# Reshaping a minibinder for a Bacteroidota response regulator

The target, a response regulator from Bacteroidota or one domain of it: MFMSNTTALQKKAVKKALVVEDEGEMGLLLNLFLDEKDFELDYVQDLVHAEEYLENEQPAVVILDNRLPDGFGVDFIGFIKKKYPAIKIIMISGFPSAGDIAMENGADAFLEKPFTRGHLYETINRLML

The starting design, a 63-residue minibinder: QMSRAELYAYIRPKARKYLERVRERRERYGGEPPEQTEEEFEREIDRLLERFFEKNGFDFPFQ

Predicted starting complex, target first:
């Protein structure tokens, strides 16, 4: 029996994304925007659990909010880039000033809230190509 | 396109998954699980949905 390449392409590898945010609405928004066929989302609500996650799991992308209960996301970017340089980092914030700091600290992209599903996908696809 | 009830039913399982994953990670990585009845957890899901829809509205998920 001959199987076509089209059948193999229908089941793409799912990429893992870690979402670091503490209120839940952003995590839920990202779950709604990101197709389950493309991404598997995990969630943590603070930096200590993000650090523990990264010691045990290797996501392709970390989506990081800035204001967290135990510190600022912008201060975590350098840690990720130093210890896990292959992980792509997207900072999300409602404050444009966090974007400049995030990019200076090594973030791969910044998304200002509010953002569209299209903008999110365009950003992730650019980083994963 | 979806009614409010249909949208609620579509999103509520995703909100549950969010809270379950958060709880799982805290349990795995050094937190004590909170003592929480099933009824209290269901209310937490509903509060998350209420905040989500308050912030984002009912038209937003498809933008």
């Amino acid at each position: 029996m001959f199987m076509s390449n089209t059948t193999a392409l229908q089941k793409k590898a799912v990429k893992k994304a870690l979402v670091v945010e503490d209120e839940g609405e952003m995590g839920l928004l990202l779950n709604l925007f990101l197709d389950e066929k493309d991404f598997e989302l995990d969630y943590v609500q603070d930096l200590v659990h993000a650090e523990e996650y990264l010691e045990n799991e290797q996501p392709a992308v970390v989506i990081l909010d800035n204001r967290l209960p135990d510190g600022f996301g912008v201060d975590f970017i350098g840690f990720i880039k130093k210890k896990y340089p292959a992980i792509k980092i997207i900072m999300i914030s409602g404050f444009p000033s966090a974007g400049d700091i995030a990019m200076e600290n090594g973030a791969d992209a910044f998304l200002e809230k509010p953002f569209t599903r299209g903008h999110l996908y365009e950003t992730i696809n650019r980083l994963m190509l | 396109q979806m009614s409010r009830a249909e949208l609620y039913a579509y999103i509520r399982p995703k909100a549950r998954k969010y809270l379950e994953r958060v709880r799982e990670r805290r349990e795995r990585y050094g937190g004590e699980p909170p003592e929480q009845t099933e009824e209290e957890f269901e209310r937490e899901i509903d509060r998350l949905l209420e905040r989500f829809f308050e912030k984002n509205g009912f038209d937003f998920p498809f933008q």

The site centres on a target helix that offers hydrophobic Leu28, Leu29 and Leu32, flanked by acidic Glu23, Glu25 and Glu36. Beside it lie a target strand carrying Asp42 and Tyr43, and a stretch from His49 to Glu57. The binder's first helix spans these regions, while its second meets the leucine patch and target Glu25.

All structures and outcomes here come from comparing computed models, not from measurement. Each trial alters the template, meaning the best design so far. Below, target residues are marked as such, and all others belong to the binder.

## The central helix and its neighbours

Trial 1. Would you expect R51N with F60I to make a better or a worse binder?

Prediction: Neither; it stays comparable, and the template is unchanged. In the second helix, Arg51 forms a salt bridge with target Glu25 and a hydrogen bond to the backbone of target Glu23, while loop residue Phe60 rests on target Leu29 and Phe33. Neither replacement holds a lasting contact. Gains elsewhere, including a salt bridge from Lys17 to target Glu36, may compensate.

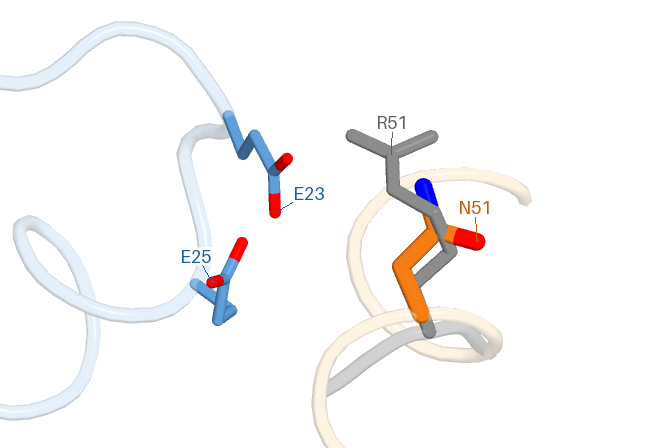
R51N beside target Glu23 and Glu25, with the old side chain gray, the new one orange and target residues blue. These views use one predicted model apiece and draw its polar contacts as dashes; the discussion ignores those that don't recur across predictions.

Trial 2. True or false: the Y18F variant and the template are predicted to bind about equally?

Prediction: True, and the template stays. Removing the hydroxyl from first-helix Tyr18 costs hydrogen bonds to target Glu21, Gln45 and the Gly24 backbone. The ring still lies against target Gly24, Gly27 and Tyr43 and adds target Leu28, suggesting that packing matters more here than the hydroxyl.

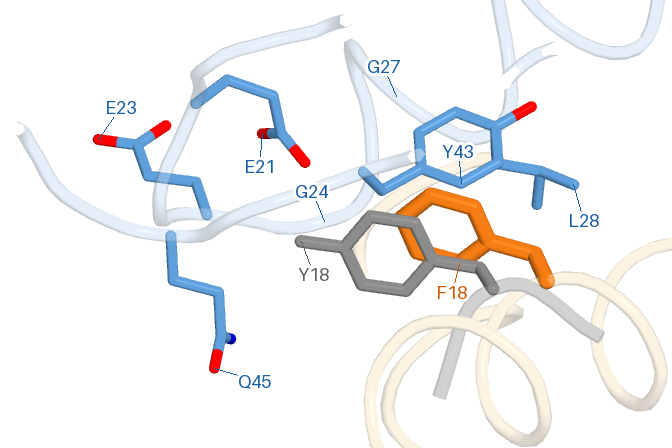
Y18F among target Glu21, Gly24, Gly27, Leu28, Tyr43 and Gln45.

Trial 3. Is A15M with Y29V harmful or helpful?

Prediction: Very harmful, apparently. In the template's first helix, Ala15 sits against target Leu28, and Tyr29 against target Glu52, Tyr53 and Asn56. The variant cannot be placed reliably on the target. Methionine may crowd a tight spot, or valine may lack the ring's reach, but the pair does not separate these possibilities.

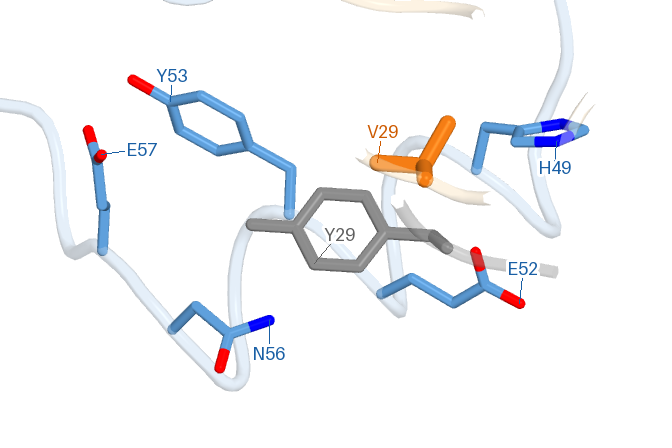
Y29V near target His49, Glu52, Tyr53, Asn56 and Glu57.

Trial 4. Do R21M and L48M together make a better or a worse binder?

Prediction: A worse binder. Met21, in the first helix, keeps arginine's contact with target Tyr43 but cannot form its salt bridge to target Asp42. Met48, in the second, stays on target Gly24 and trades target Glu25 for Leu28. This trial alone cannot assign the loss.

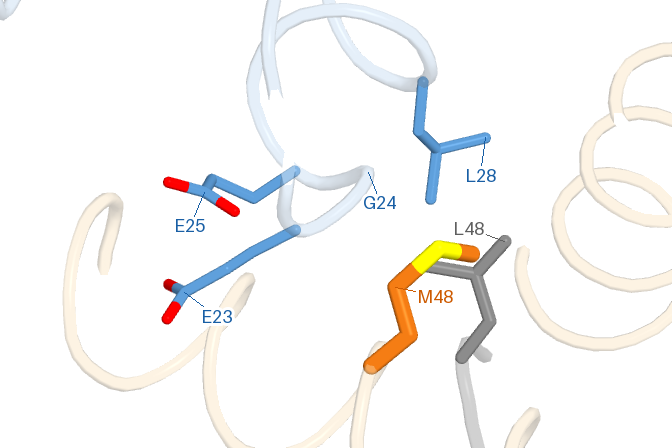
L48M beside target Glu23, Gly24, Glu25 and Leu28.

Trial 5. Claim: K14L with Y18A leaves predicted binding about the same. True or false?

Prediction: False; the variant binds far worse, with no dependable placement. First-helix Lys14 normally hydrogen-bonds to target Asn31 and pairs with target Glu36, neither of which leucine can do. Alanine removes the ring that covers target Gly24 and Gly27. Glycines leave room for a bulky partner, so a gap may contribute.

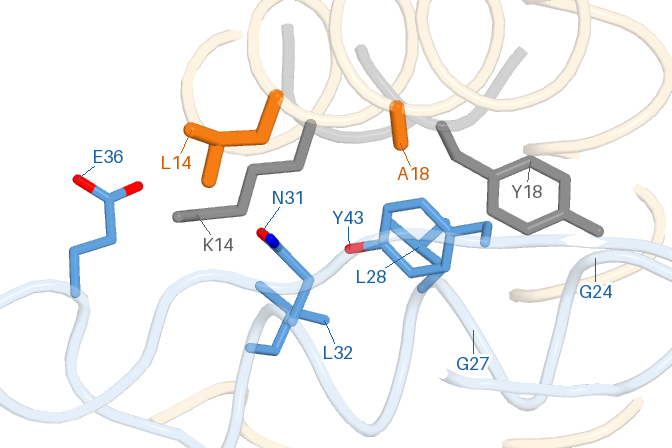
Y18A and K14L overlaid on the template's pose, near target Gly24, Gly27, Asn31, Glu36 and Tyr43.

## The second helix and the acidic edges

Trial 6. Is N56F harmful or helpful?

Prediction: Helpful, apparently, and this variant becomes the template. Asn56, in the second helix, has no stable partner, whereas phenylalanine settles against target Glu25, Met26 and Leu29. Covering more hydrophobic surface is the likely benefit, although Arg21 also gains a salt bridge to target Glu40.

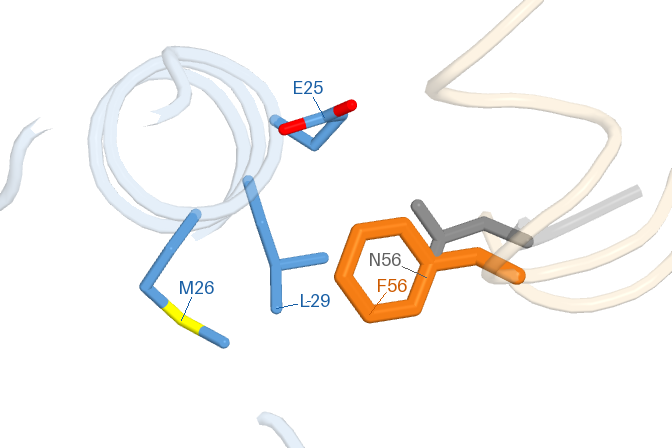
N56F with target Glu25, Met26 and Leu29.

Trial 7. Can you judge whether V22M with R51P gives a better or a worse binder?

Prediction: A worse binder. In the first helix, Met22 keeps valine's contact with target Tyr43 and adds target Gln45. Pro51 still touches target Glu25 but loses arginine's salt bridge and hydrogen bond. Since the Asn51 variant tolerates those losses, proline's tendency to disrupt helices is a plausible cause, though Met22 may contribute.

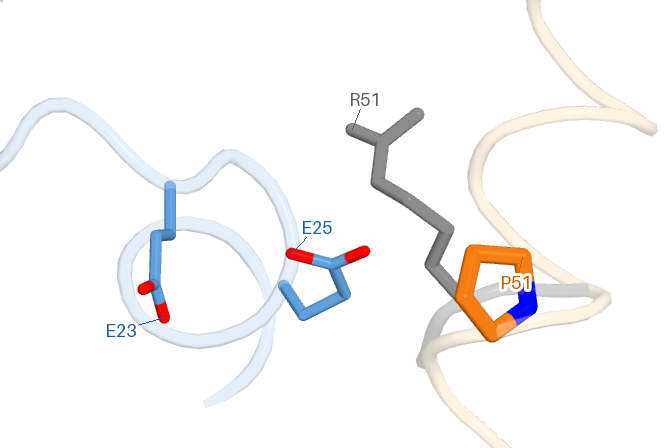
R51P beside target Glu23 and Glu25.

Trial 8. True or false: a variant with R25K and K55Y is expected to bind about as well as the template?

Prediction: False; it binds worse. First-helix Arg25 pairs with target Asp42 and Glu57, but the shorter lysine reaches only the aspartate. In the second helix, Tyr55 exchanges lysine's salt bridge to target Glu23 for packing against target Glu25. Losing a positive charge beside these glutamates may hurt, but neither substitution is tested alone.

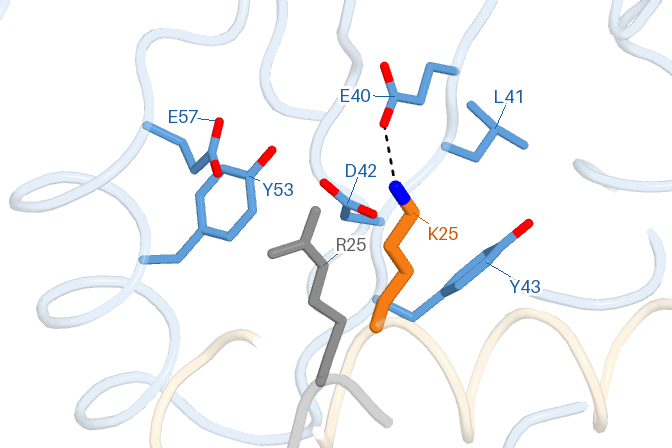
R25K near target Asp42, Tyr43, Tyr53 and Glu57.

Trial 9. Is R25D with R28K harmful or helpful?

Prediction: Helpful, apparently, and both enter the template. Asp25 gives up arginine's salt bridges and sits near the like charge of target Asp42, yet gains a hydrogen bond to the backbone of target Tyr43. One turn along, Lys28 only grazes target Glu57, arginine's former salt-bridge partner. Charge pairing does not explain this result; the backbone bond and added Tyr18 contacts with target Gly24 and Asn31 might.

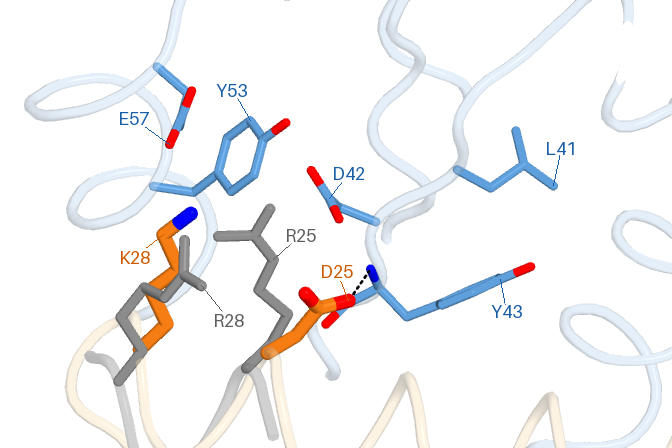
R25D and R28K near target Asp42, Tyr43, Tyr53 and Glu57.

Trial 10. Do R51K and F52Y turn the template into a better or a worse binder?

Prediction: A worse binder. Lys51 preserves arginine's polar contacts but loses its packing against target Glu25. Next door, Tyr52 meets target Glu25, Leu28, Leu29 and Leu32, just as phenylalanine does. Such similar contacts explain little, though a hydroxyl among leucines could be costly.

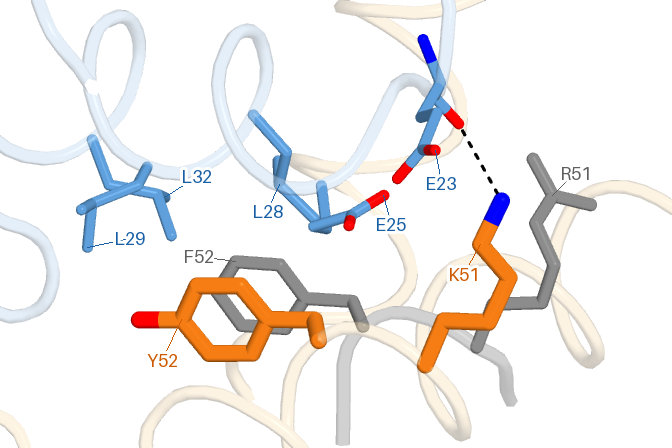
F52Y and R51K with target Glu23, Glu25, Leu28, Leu29 and Leu32.

## The first helix and the outer contacts

Trial 11. Claim: A15R with Y29V roughly matches the template in predicted binding. True or false?

Prediction: False; it binds far worse, and no trustworthy arrangement emerges. Arginine puts bulk and charge where Ala15 meets target Leu28. Valine removes the Tyr29 side chain, which now lies against target Tyr53 and hydrogen-bonds to target Glu57. As in trial 3, either substitution could be responsible.

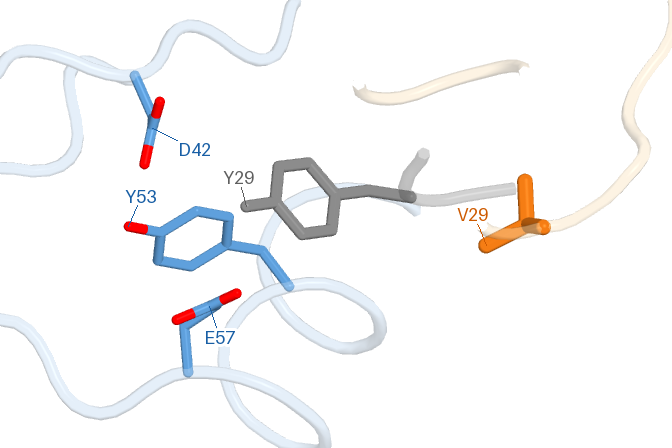
Y29V overlaid on the template's pose, near target Asp42, Tyr53 and Glu57.

Trial 12. Is R21I harmful or helpful?

Prediction: Neither, apparently, so Arg21 stays. Isoleucine retains packing against target Tyr43 while losing salt bridges to target Glu40 and Asp42 and a hydrogen bond to the backbone of target Leu41. Those polar links seem dispensable, which tentatively points to L48M as the problem in trial 4.

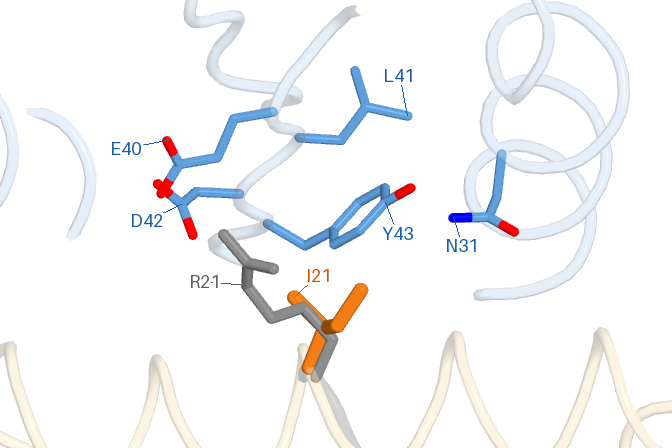
R21I near target Glu40, Leu41, Asp42 and Tyr43.

Trial 13. Would R26D with F62D give a better or a worse binder?

Prediction: A worse binder. First-helix Arg26 hydrogen-bonds to target Gln45, which aspartate scarcely reaches. Loop position 62 has no persistent target contact before or after. The lost bond, extra negative charge near an acidic site, or an effect on the binder's fold could each matter.

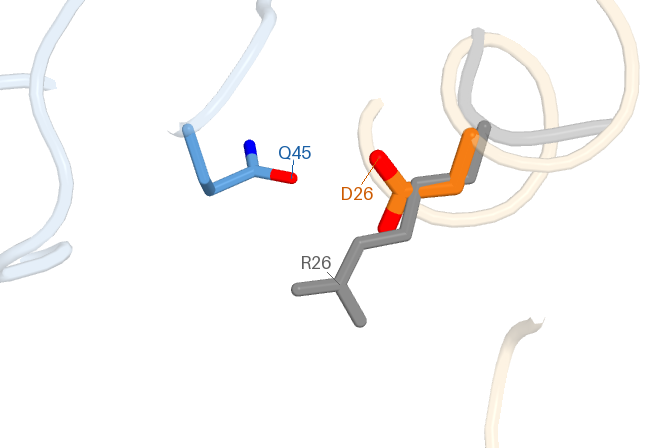
R26D beside target Gln45.

Trial 14. True or false: Y29Q leaves modelled binding about equal to the template's?

Prediction: False; the variant binds worse. Tyrosine rests on target Tyr53 and hydrogen-bonds to target Glu57, while glutamine only brushes the surrounding surface. This substitution isolates position 29 and suggests that a flexible polar chain cannot replace its broad ring.

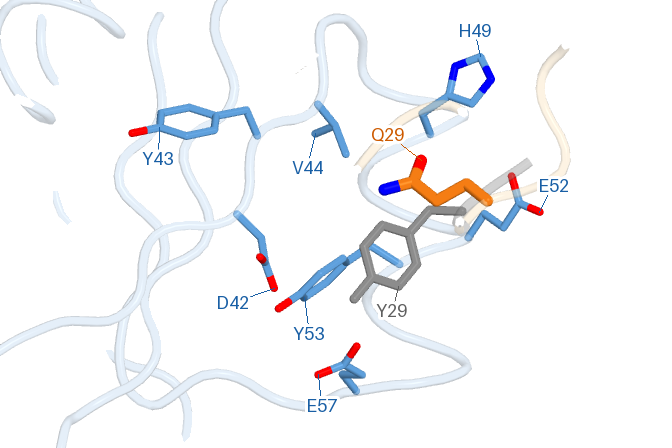
Y29Q among target Tyr43, Val44, His49, Glu52, Tyr53 and Glu57.

Trial 15. Is G30A with F58W harmful or helpful?

Prediction: Helpful, apparently, and both join the template. Gly30 hardly reaches target His49, but alanine's methyl group packs against it and may also steady the first helix. Loop position 58 holds no regular target contact with either ring. Ala30 offers the more visible explanation, though the gain belongs to the pair.

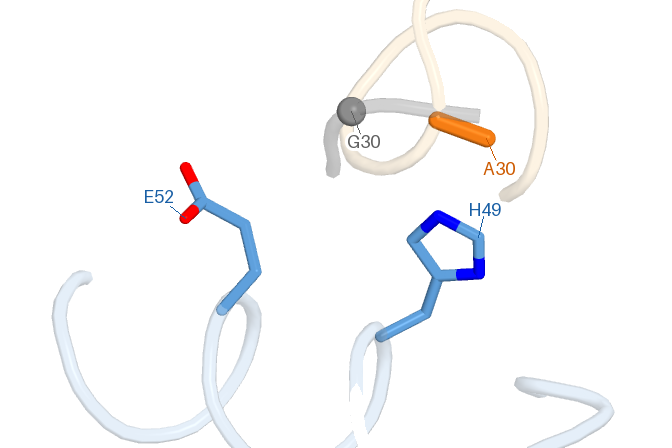
G30A beside target His49 and Glu52.

Trial 16. Does Y29N with F52M make a better or a worse binder?

Prediction: A far worse binder. Asn29 loses tyrosine's contacts with target Glu52, Tyr53 and Glu57, and neighbouring Ala30 loses its packing against target His49. Met52 keeps target Glu25, Leu28 and Leu29 but no longer reaches target Leu32. Removing both rings may loosen two parts of the interface at once.

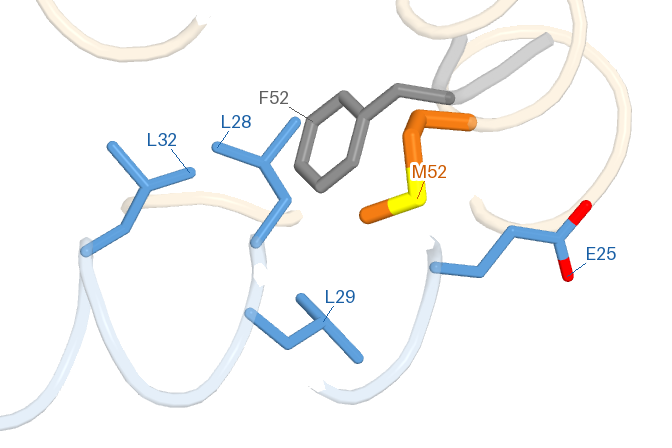
F52M with target Glu25, Leu28, Leu29 and Leu32.

## The whole interface

The best design carries R25D, R28K, G30A, N56F and F58W. It has a confidently modelled interface and is predicted to bind far better than the starting design.

Its sequence: QMSRAELYAYIRPKARKYLERVREDREKYAGEPPEQTEEEFEREIDRLLERFFEKFGWDFPFQ

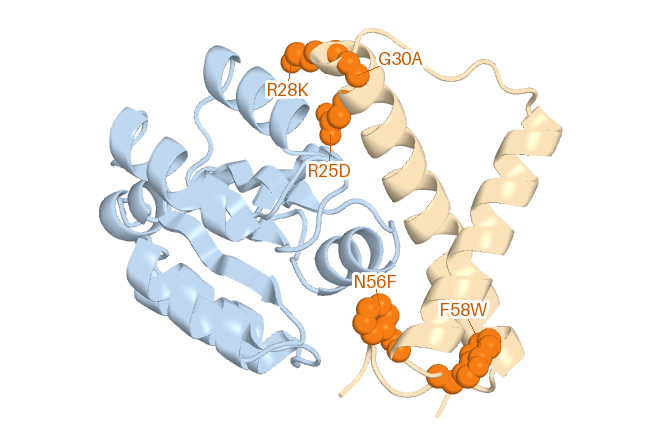
The final complex, with the target pale blue, the binder pale orange and side chains that differ from the start as orange spheres.

The predictions favor hydrophobic coverage of the target's central helix, with Leu48 and phenylalanines at 52 and 56. On the binder's first helix, they favor a ring at 18, with or without a hydroxyl, and tyrosine at 29 against target Tyr53. Paired substitutions suggest, less firmly, alanine at 15 and 30, aspartate at 25 to meet the target strand's backbone, and lysine at 55 beside target Glu23.

Although the site is acidic, the predictions do not reward every salt bridge, and position 21 does about as well with packing alone. They argue against replacing the ring at 29 and, with the uncertainty of paired changes, against bulk at 15, alanine at 18, proline at 51, and tyrosine or methionine at 52.